A Nanobody Against a DUF2996 Domain-Containing Protein

The starting design is a nanobody that lies against a helix and a neighboring strand of its target, a DUF2996 domain-containing protein from Anthocerotibacteraceae. All structures and outcomes here are computed predictions, with no binding measurements behind them.

Target sequence: MTAERPPKKVAPVVNLPEFLSSDLGPALTNAMQGAGARDLQLSLGNDNLKAEWDLGREDYTFILYFDEETVEGRKTLVSSRQGKGEISEMFMPPERGFVKVDSATMVELLMLKFTTTLSWLTKPVVAVKGTP

Starting nanobody: QVQLQESGGGLVQPGGSLRLSCAASGSFSDDAVVGWYRQVPGKERELVATIDGDGNTIFADSARGRFTISRGNAKNTVYLQMNNLKPEDTAVYYCWSRLRFNPSSKTWGQGTQVTVSS

Computed backbone of the complex, before any changes:
Amino acid sequence: MTAERPPKKVAPVVNLPEFLSSDLGPALTNAMQGAGARDLQLSLGNDNLKAEWDLGREDYTFILYFDEETVEGRKTLVSSRQGKGEISEMFMPPERGFVKVDSATMVELLMLKFTTTLSWLTKPVVAVKGTP
Amino acid sequence: QVQLQESGGGLVQPGGSLRLSCAASGSFSDDAVVGWYRQVPGKERELVATIDGDGNTIFADSARGRFTISRGNAKNTVYLQMNNLKPEDTAVYYCWSRLRFNPSSKTWGQGTQVTVSS
Repeated sequence: MTAERPPKKVAPVVNLPEFLSSDLGPALTNAMQGAGARDLQLSLGNDNLKAEWDLGREDYTFILYFDEETVEGRKTLVSSRQGKGEISEMFMPPERGFVKVDSATMVELLMLKFTTTLSWLTKPVVAVKGTP
Repeated sequence: QVQLQESGGGLVQPGGSLRLSCAASGSFSDDAVVGWYRQVPGKERELVATIDGDGNTIFADSARGRFTISRGNAKNTVYLQMNNLKPEDTAVYYCWSRLRFNPSSKTWGQGTQVTVSS
């Protein structure tokens, strides 16, 4: 019982929609816009966050499901484009032993997938952030 | 910490529109996320929409395409424009704010009733 009691300020999230709308969503929006997401639209369902961009062209979409309605529980990522079907995969499965299950880590992993693995986004121009 | 006051609720027919206002006692921080939740009696509050200091917005699926959210000129007001209202939009609407990545900074308004009935 004493092992792995992470009393960080984000650990006691009792309201998943609040985490999605106030933590994950804003951070993800900033990262995706910096990576060239045109016409980005984020929306929330009861247990998920959906992102859609490049509408009218590629129609990229992903939906991140929180299968147990908790930040630290099982998550399923569904991604698709332009009616080409969809891919469903586990996201940050607990068995992988992630040290931090927070918005920063989720953004990092999502951006890696979409900028490098799928190339649906471009790597951001780093110097632009923080430059007046 | 800011205090929040909602206004603009009322009775409207289906298909109608309302504009809710949320006035803060001071300026919202650039790090603040401001938004709206709603509550139907007997149910938990649910997100409607949020806006952050950069103007980025997030909507619940049920509100997407019908509602818009915006900030006022002086950084102390946020508006929710609700169009094409449906009976299922009937609820008490609460303005809400917190600092990004700091849930303990959360504050709520008193709520304003929206009733959509034929």

Numbering runs sequentially along each chain, without antibody conventions. The binder's CDR3 meets the acidic Glu18 and Asp23 in the target's helical region, while CDR1 touches target Ser22. CDR2 and the adjoining framework cover target Ser21 and form backbone hydrogen bonds with target Leu44 in the strand. Each trial alters the baseline, the best design so far.

The first trial is T50A, in CDR2, where threonine rests against target Ser21. The variant is inferior by the score, and the model cannot place it reliably. Alanine lacks threonine's hydroxyl and methyl branches and probably leaves a gap over the helix.

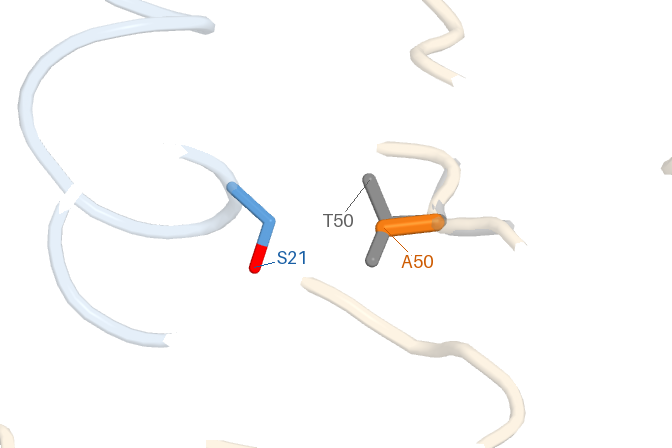
T50A laid onto the baseline pose near target Ser21, with the old side chain gray, the new one orange and the target blue. Each close-up shows one of several predicted models, with close polar atoms joined by dashes; the text follows the consensus of the predictions, so the two can differ.

The next trial combines F59Y and R98E. In CDR2, Phe59 hydrogen-bonds backbone to backbone with target Leu44; in CDR3, Arg98 lies against target Glu18 and Ser22 and forms salt bridges to Glu18 and Asp23. By the score the pair is inferior, and no dependable pose emerges. Glutamate facing acidic residues should be repelled, although the swaps cannot be judged separately.

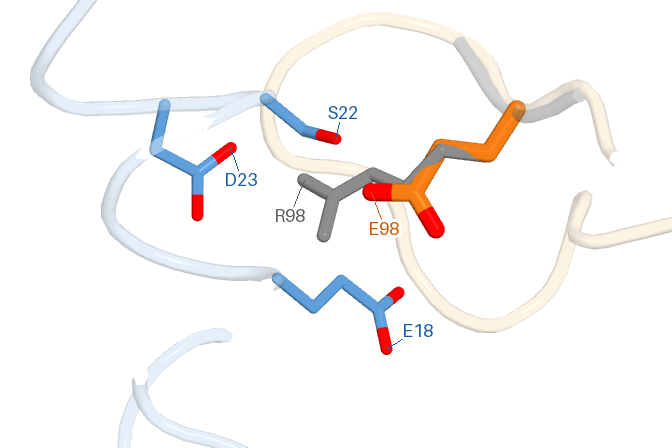
R98E laid onto the baseline pose beside target Glu18, Ser22 and Asp23.

F59M changes only the residue whose backbone pairs with target Leu44. This design is superior by the score and becomes the baseline. Met59 keeps that bond and also pairs with target Leu42, while binder Arg100 gains contact with target Ala27. As the bonds come from the backbone, the side chain presumably helps indirectly, through how the segment settles against the strand.

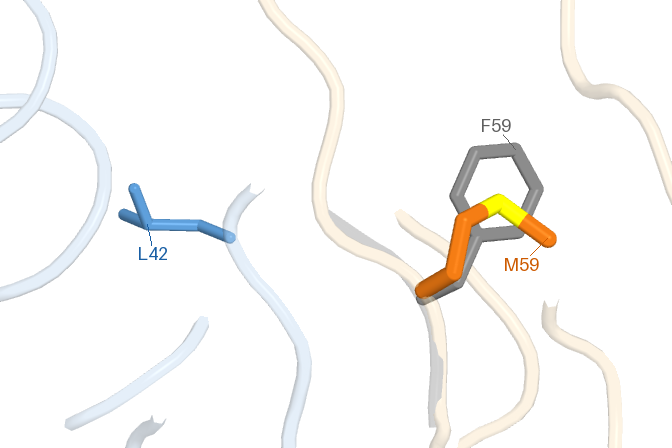
F59M with target Leu42.

In CDR1, V33I enlarges a side chain that touches target Ser22. The score rates it superior, so it is kept. Ile33 still meets Ser22, and its extra carbon may fill the space better. The gain comes even though binder Thr50 loses contact with target Ser21, and binder Arg100 with target Ala27.

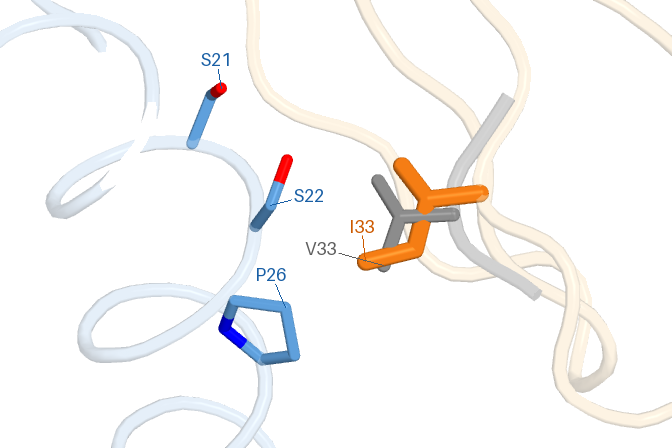
V33I among target Ser21, Ser22 and Pro26.

Also in CDR1, D31L replaces an aspartate that has no steady contact with the target. The result is far inferior by the score, with no trustworthy placement. The contacts do not explain this; a polar residue may simply suit the loop better.

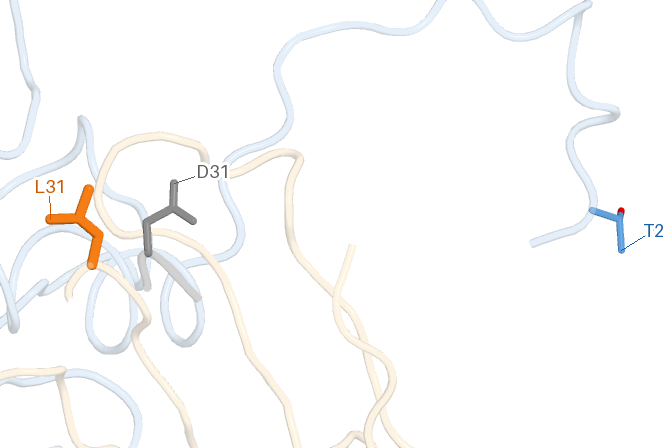
D31L near target Thr2.

I33R and L99V come together. Ile33 rests on target Ser22, whereas Leu99 in CDR3 has no lasting target contact. By the score this variant is far inferior, and its pose is uncertain. A long, charged arginine may fit poorly where a compact hydrophobic group sat, but the valine could also contribute.

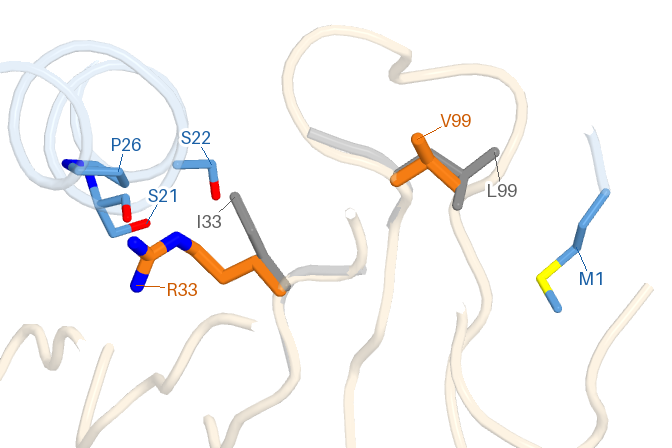
I33R and L99V laid onto the baseline pose, with target Met1, Ser21, Ser22 and Pro26.

N102L alters another CDR3 residue without a consistent partner on the target. It proves far inferior by the score and yields no reliable complex. No direct contact accounts for this, though asparagine often supports turns that leucine favors less.

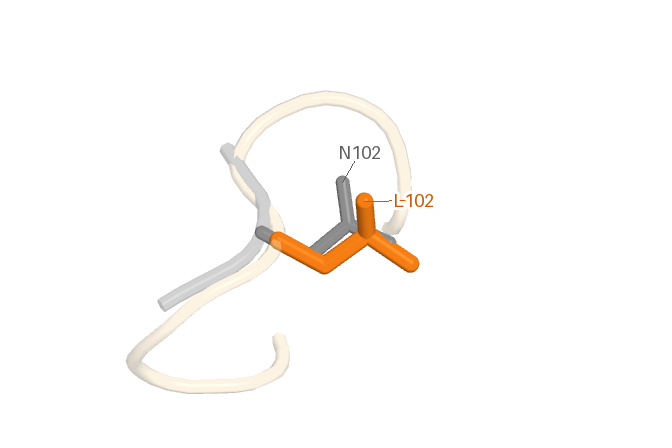
N102L laid onto the baseline pose, with no target residue close enough to draw.

The following trial pairs T57P with L99A. Thr57 in CDR2 only grazes target Leu42, and Leu99 makes no steady contact. The combination is far superior by the score, and both swaps enter the baseline. Pro57 still just brushes Leu42 and Ala99 remains uninvolved, but binder Thr50 regains target Ser21. Proline might stiffen the segment leading to the target strand, or alanine might ease CDR3 into place; neither is tested alone.

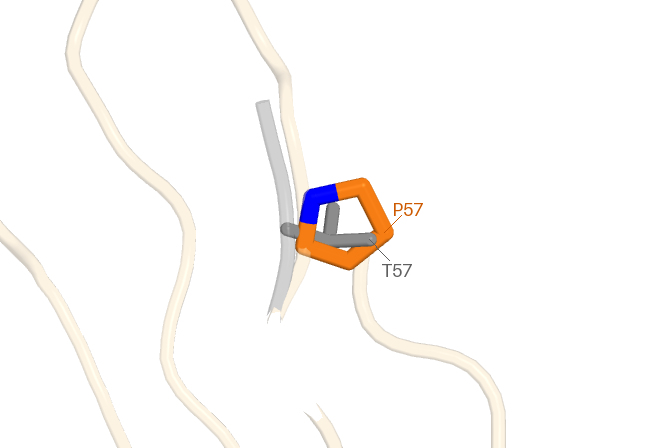
T57P, with no target residue near enough to show.

D54E is tried with M59F, which restores the original phenylalanine. Asp54 in CDR2 has no regular target contact, and the Met59 backbone pairs with target Leu42 and Leu44. The score ranks the pair superior, and both are carried forward. Glu54 lightly touches target Asn30, and Phe59 retains the strand pairing, so the Leu42 bond does not require methionine. In CDR3, Arg100 now hydrogen-bonds to the backbone of target Ser22 and Asp23, and Pro103 gains contact with target Pro12. This closer fit may explain the improvement, but neither swap can be credited alone.

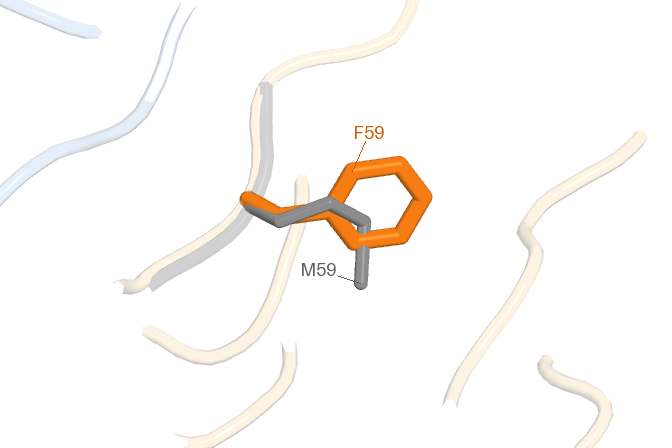
M59F, with no target residue within drawing range.

P103S replaces the CDR3 proline that lies against Pro12 and Val14 in a target loop. The variant is far inferior by the score. Ser103 only skims target Glu18, binder Arg98 loses its salt bridge to target Asp23, and binder Arg100 loses its bonds to the target backbone. Proline's rigid, nonpolar ring probably both suits this hydrophobic patch and steadies the arginines.

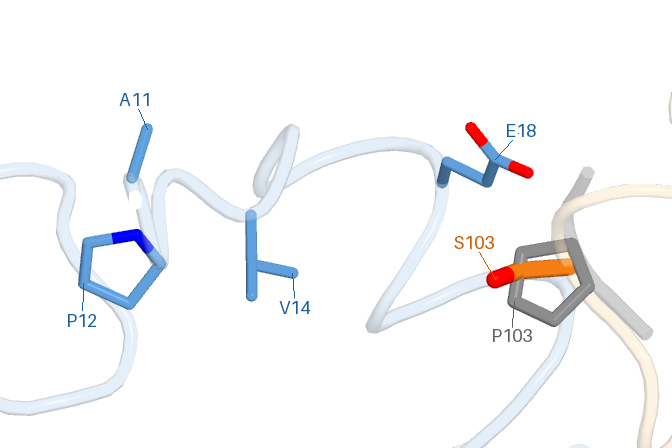
P103S with target Ala11, Pro12, Val14 and Glu18.

I58V shortens a CDR2 side chain that touches target Ser21, Gly25, Leu42 and Leu44. Judged by the score it is far inferior, and the model finds no convincing arrangement. Isoleucine spans the space between helix and strand, and valine, one carbon smaller, likely underfills it.

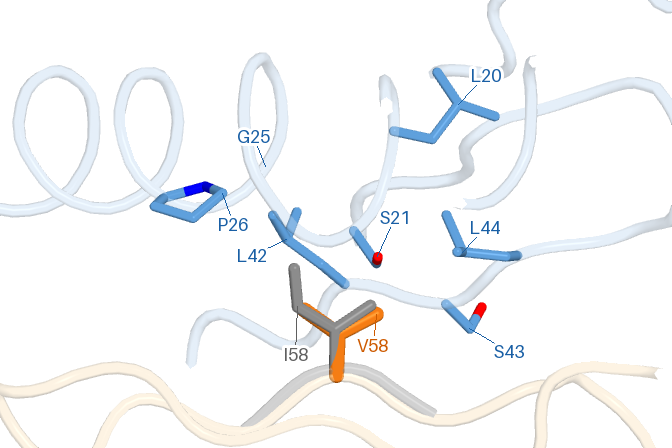
I58V laid onto the baseline pose among target Ser21, Gly25, Leu42 and Leu44.

D52Y puts an aromatic ring in CDR2 where aspartate makes a glancing contact with target Pro26. The score marks it far inferior. Tyr52 does lie against Pro26, a pairing that is often favorable, but binder Arg98 loses target Asp23 and binder Arg100 loses its bonds to the target backbone. The ring may shift the helix relative to CDR3.

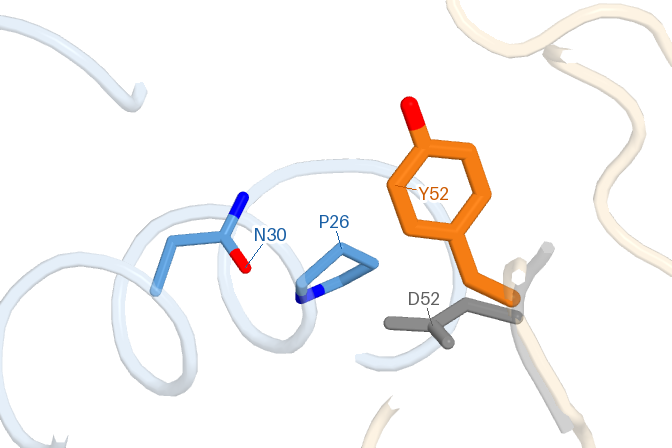
D52Y beside target Pro26 and Asn30.

D52Y is then combined with F59T, altering both the light touch on target Pro26 and the residue paired with target Leu42 and Leu44. This variant is also far inferior by the score. Tyr52 meets Pro26, the same arginine interactions disappear, and Thr59 pairs only with Leu44. Since tyrosine alone is costly, threonine's own effect is unclear.

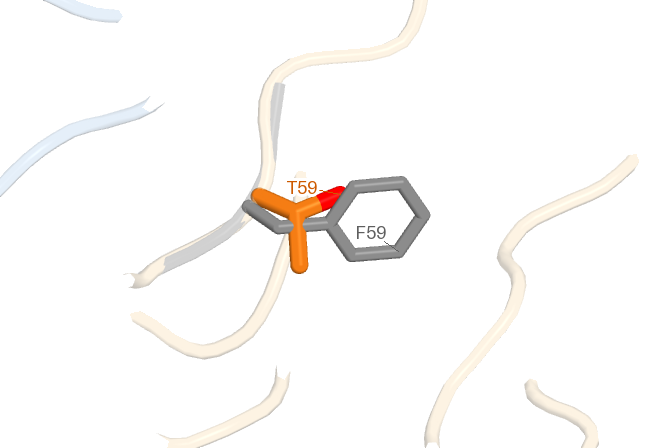
F59T, with the earlier binder laid onto the new pose and no target residue close enough to draw.

R98T replaces the arginine that touches target Ser22 and bridges to target Glu18 and Asp23. By the score, the change is far inferior. Thr98 scarcely reaches Ser22, and binder Arg100 loses its bonds to the target backbone. Binder Ile58 trades target Ser21 for Pro26, and binder Lys106 gains packing on target Glu18. A short, neutral side chain apparently cannot replace arginine's reach and charge.

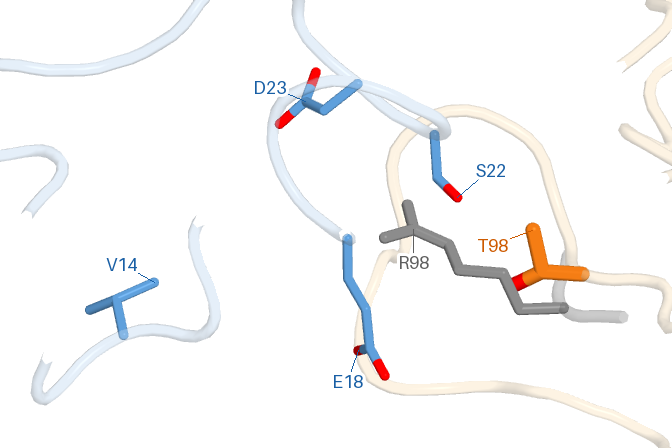
R98T with target Val14, Glu18, Ser22 and Asp23.

I33L and P103M change the residues resting on target Ser22 and on target Pro12 and Val14, respectively. Together they are far inferior by the score, leaving the pose unresolved. Both remain hydrophobic, which suggests that shape or rigidity matters at one or both positions.

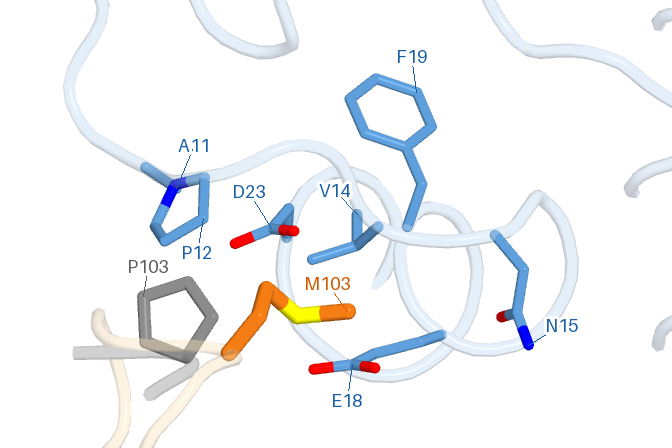
P103M laid onto the baseline pose near target Pro12, Val14, Glu18 and Phe19.

D52F again replaces the aspartate at the edge of target Pro26. It comes out far inferior by the score. Phe52 contacts Pro26, but binder Arg100 loses its bonds to the target backbone and binder Pro103 leaves target Pro12. With both aromatics faring alike, bulk or the missing negative charge is a likelier cause than tyrosine's hydroxyl.

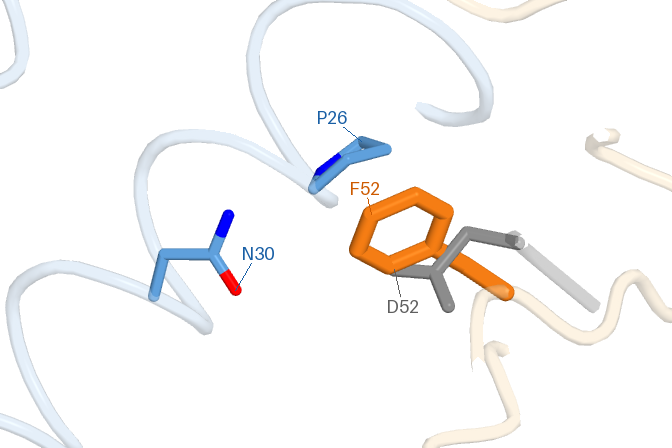
D52F beside target Pro26 and Asn30.

K106L replaces the CDR3 lysine that forms a salt bridge with target Glu18. The score finds it far inferior, and no secure pose is predicted. Leucine cannot balance the glutamate's charge, which probably explains the loss.

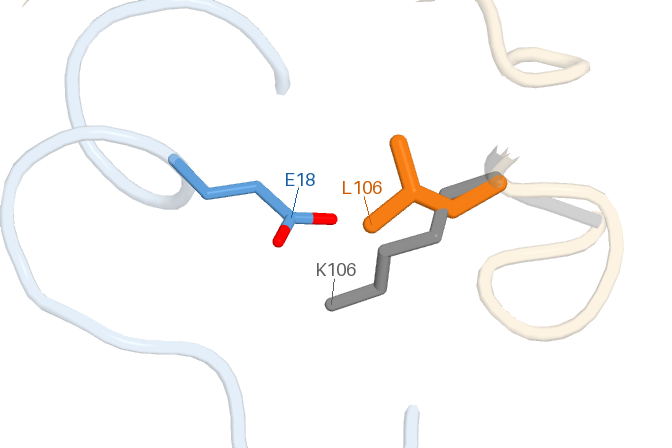
K106L laid onto the baseline pose next to target Glu18.

The best design overall is the baseline reached with D54E and M59F. It differs from the start by V33I, D54E, T57P and L99A, is far superior to it by the score, and has a confidently predicted interface.

Final nanobody: QVQLQESGGGLVQPGGSLRLSCAASGSFSDDAIVGWYRQVPGKERELVATIDGEGNPIFADSARGRFTISRGNAKNTVYLQMNNLKPEDTAVYYCWSRARFNPSSKTWGQGTQVTVSS

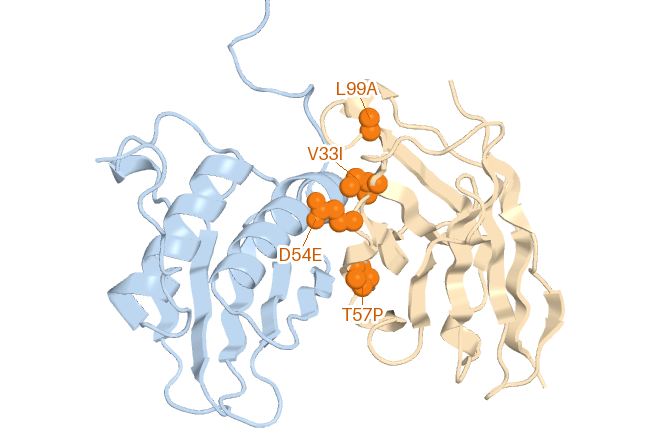
The final complex, with the target pale blue, the binder pale orange and side chains that differ from the start as orange spheres.

Against this target, the predictions favor positive charge in CDR3: Arg98 and Lys106 at target Glu18, and Arg98 and Arg100 at target Asp23. They also favor closely fitted packing, with binder Ile33 on target Ser22, Thr50 on target Ser21, Ile58 between helix and strand, and Pro103 on target Pro12 and Val14. Binder position 59 pairs with the target strand through its backbone and accepts phenylalanine or methionine, while Pro57 and Ala99 are favored as a pair. Binder Leu47, Asn56, Asp61, Arg64 and Trp96 also contact the target but are never varied.

The predictions disfavor removing the charge at binder positions 98 or 106, shrinking 50 or 58, and placing serine at 103 or an aromatic ring at 52. They also disfavor leucine at 31 or 102, so a position without steady target contact is not necessarily free to change.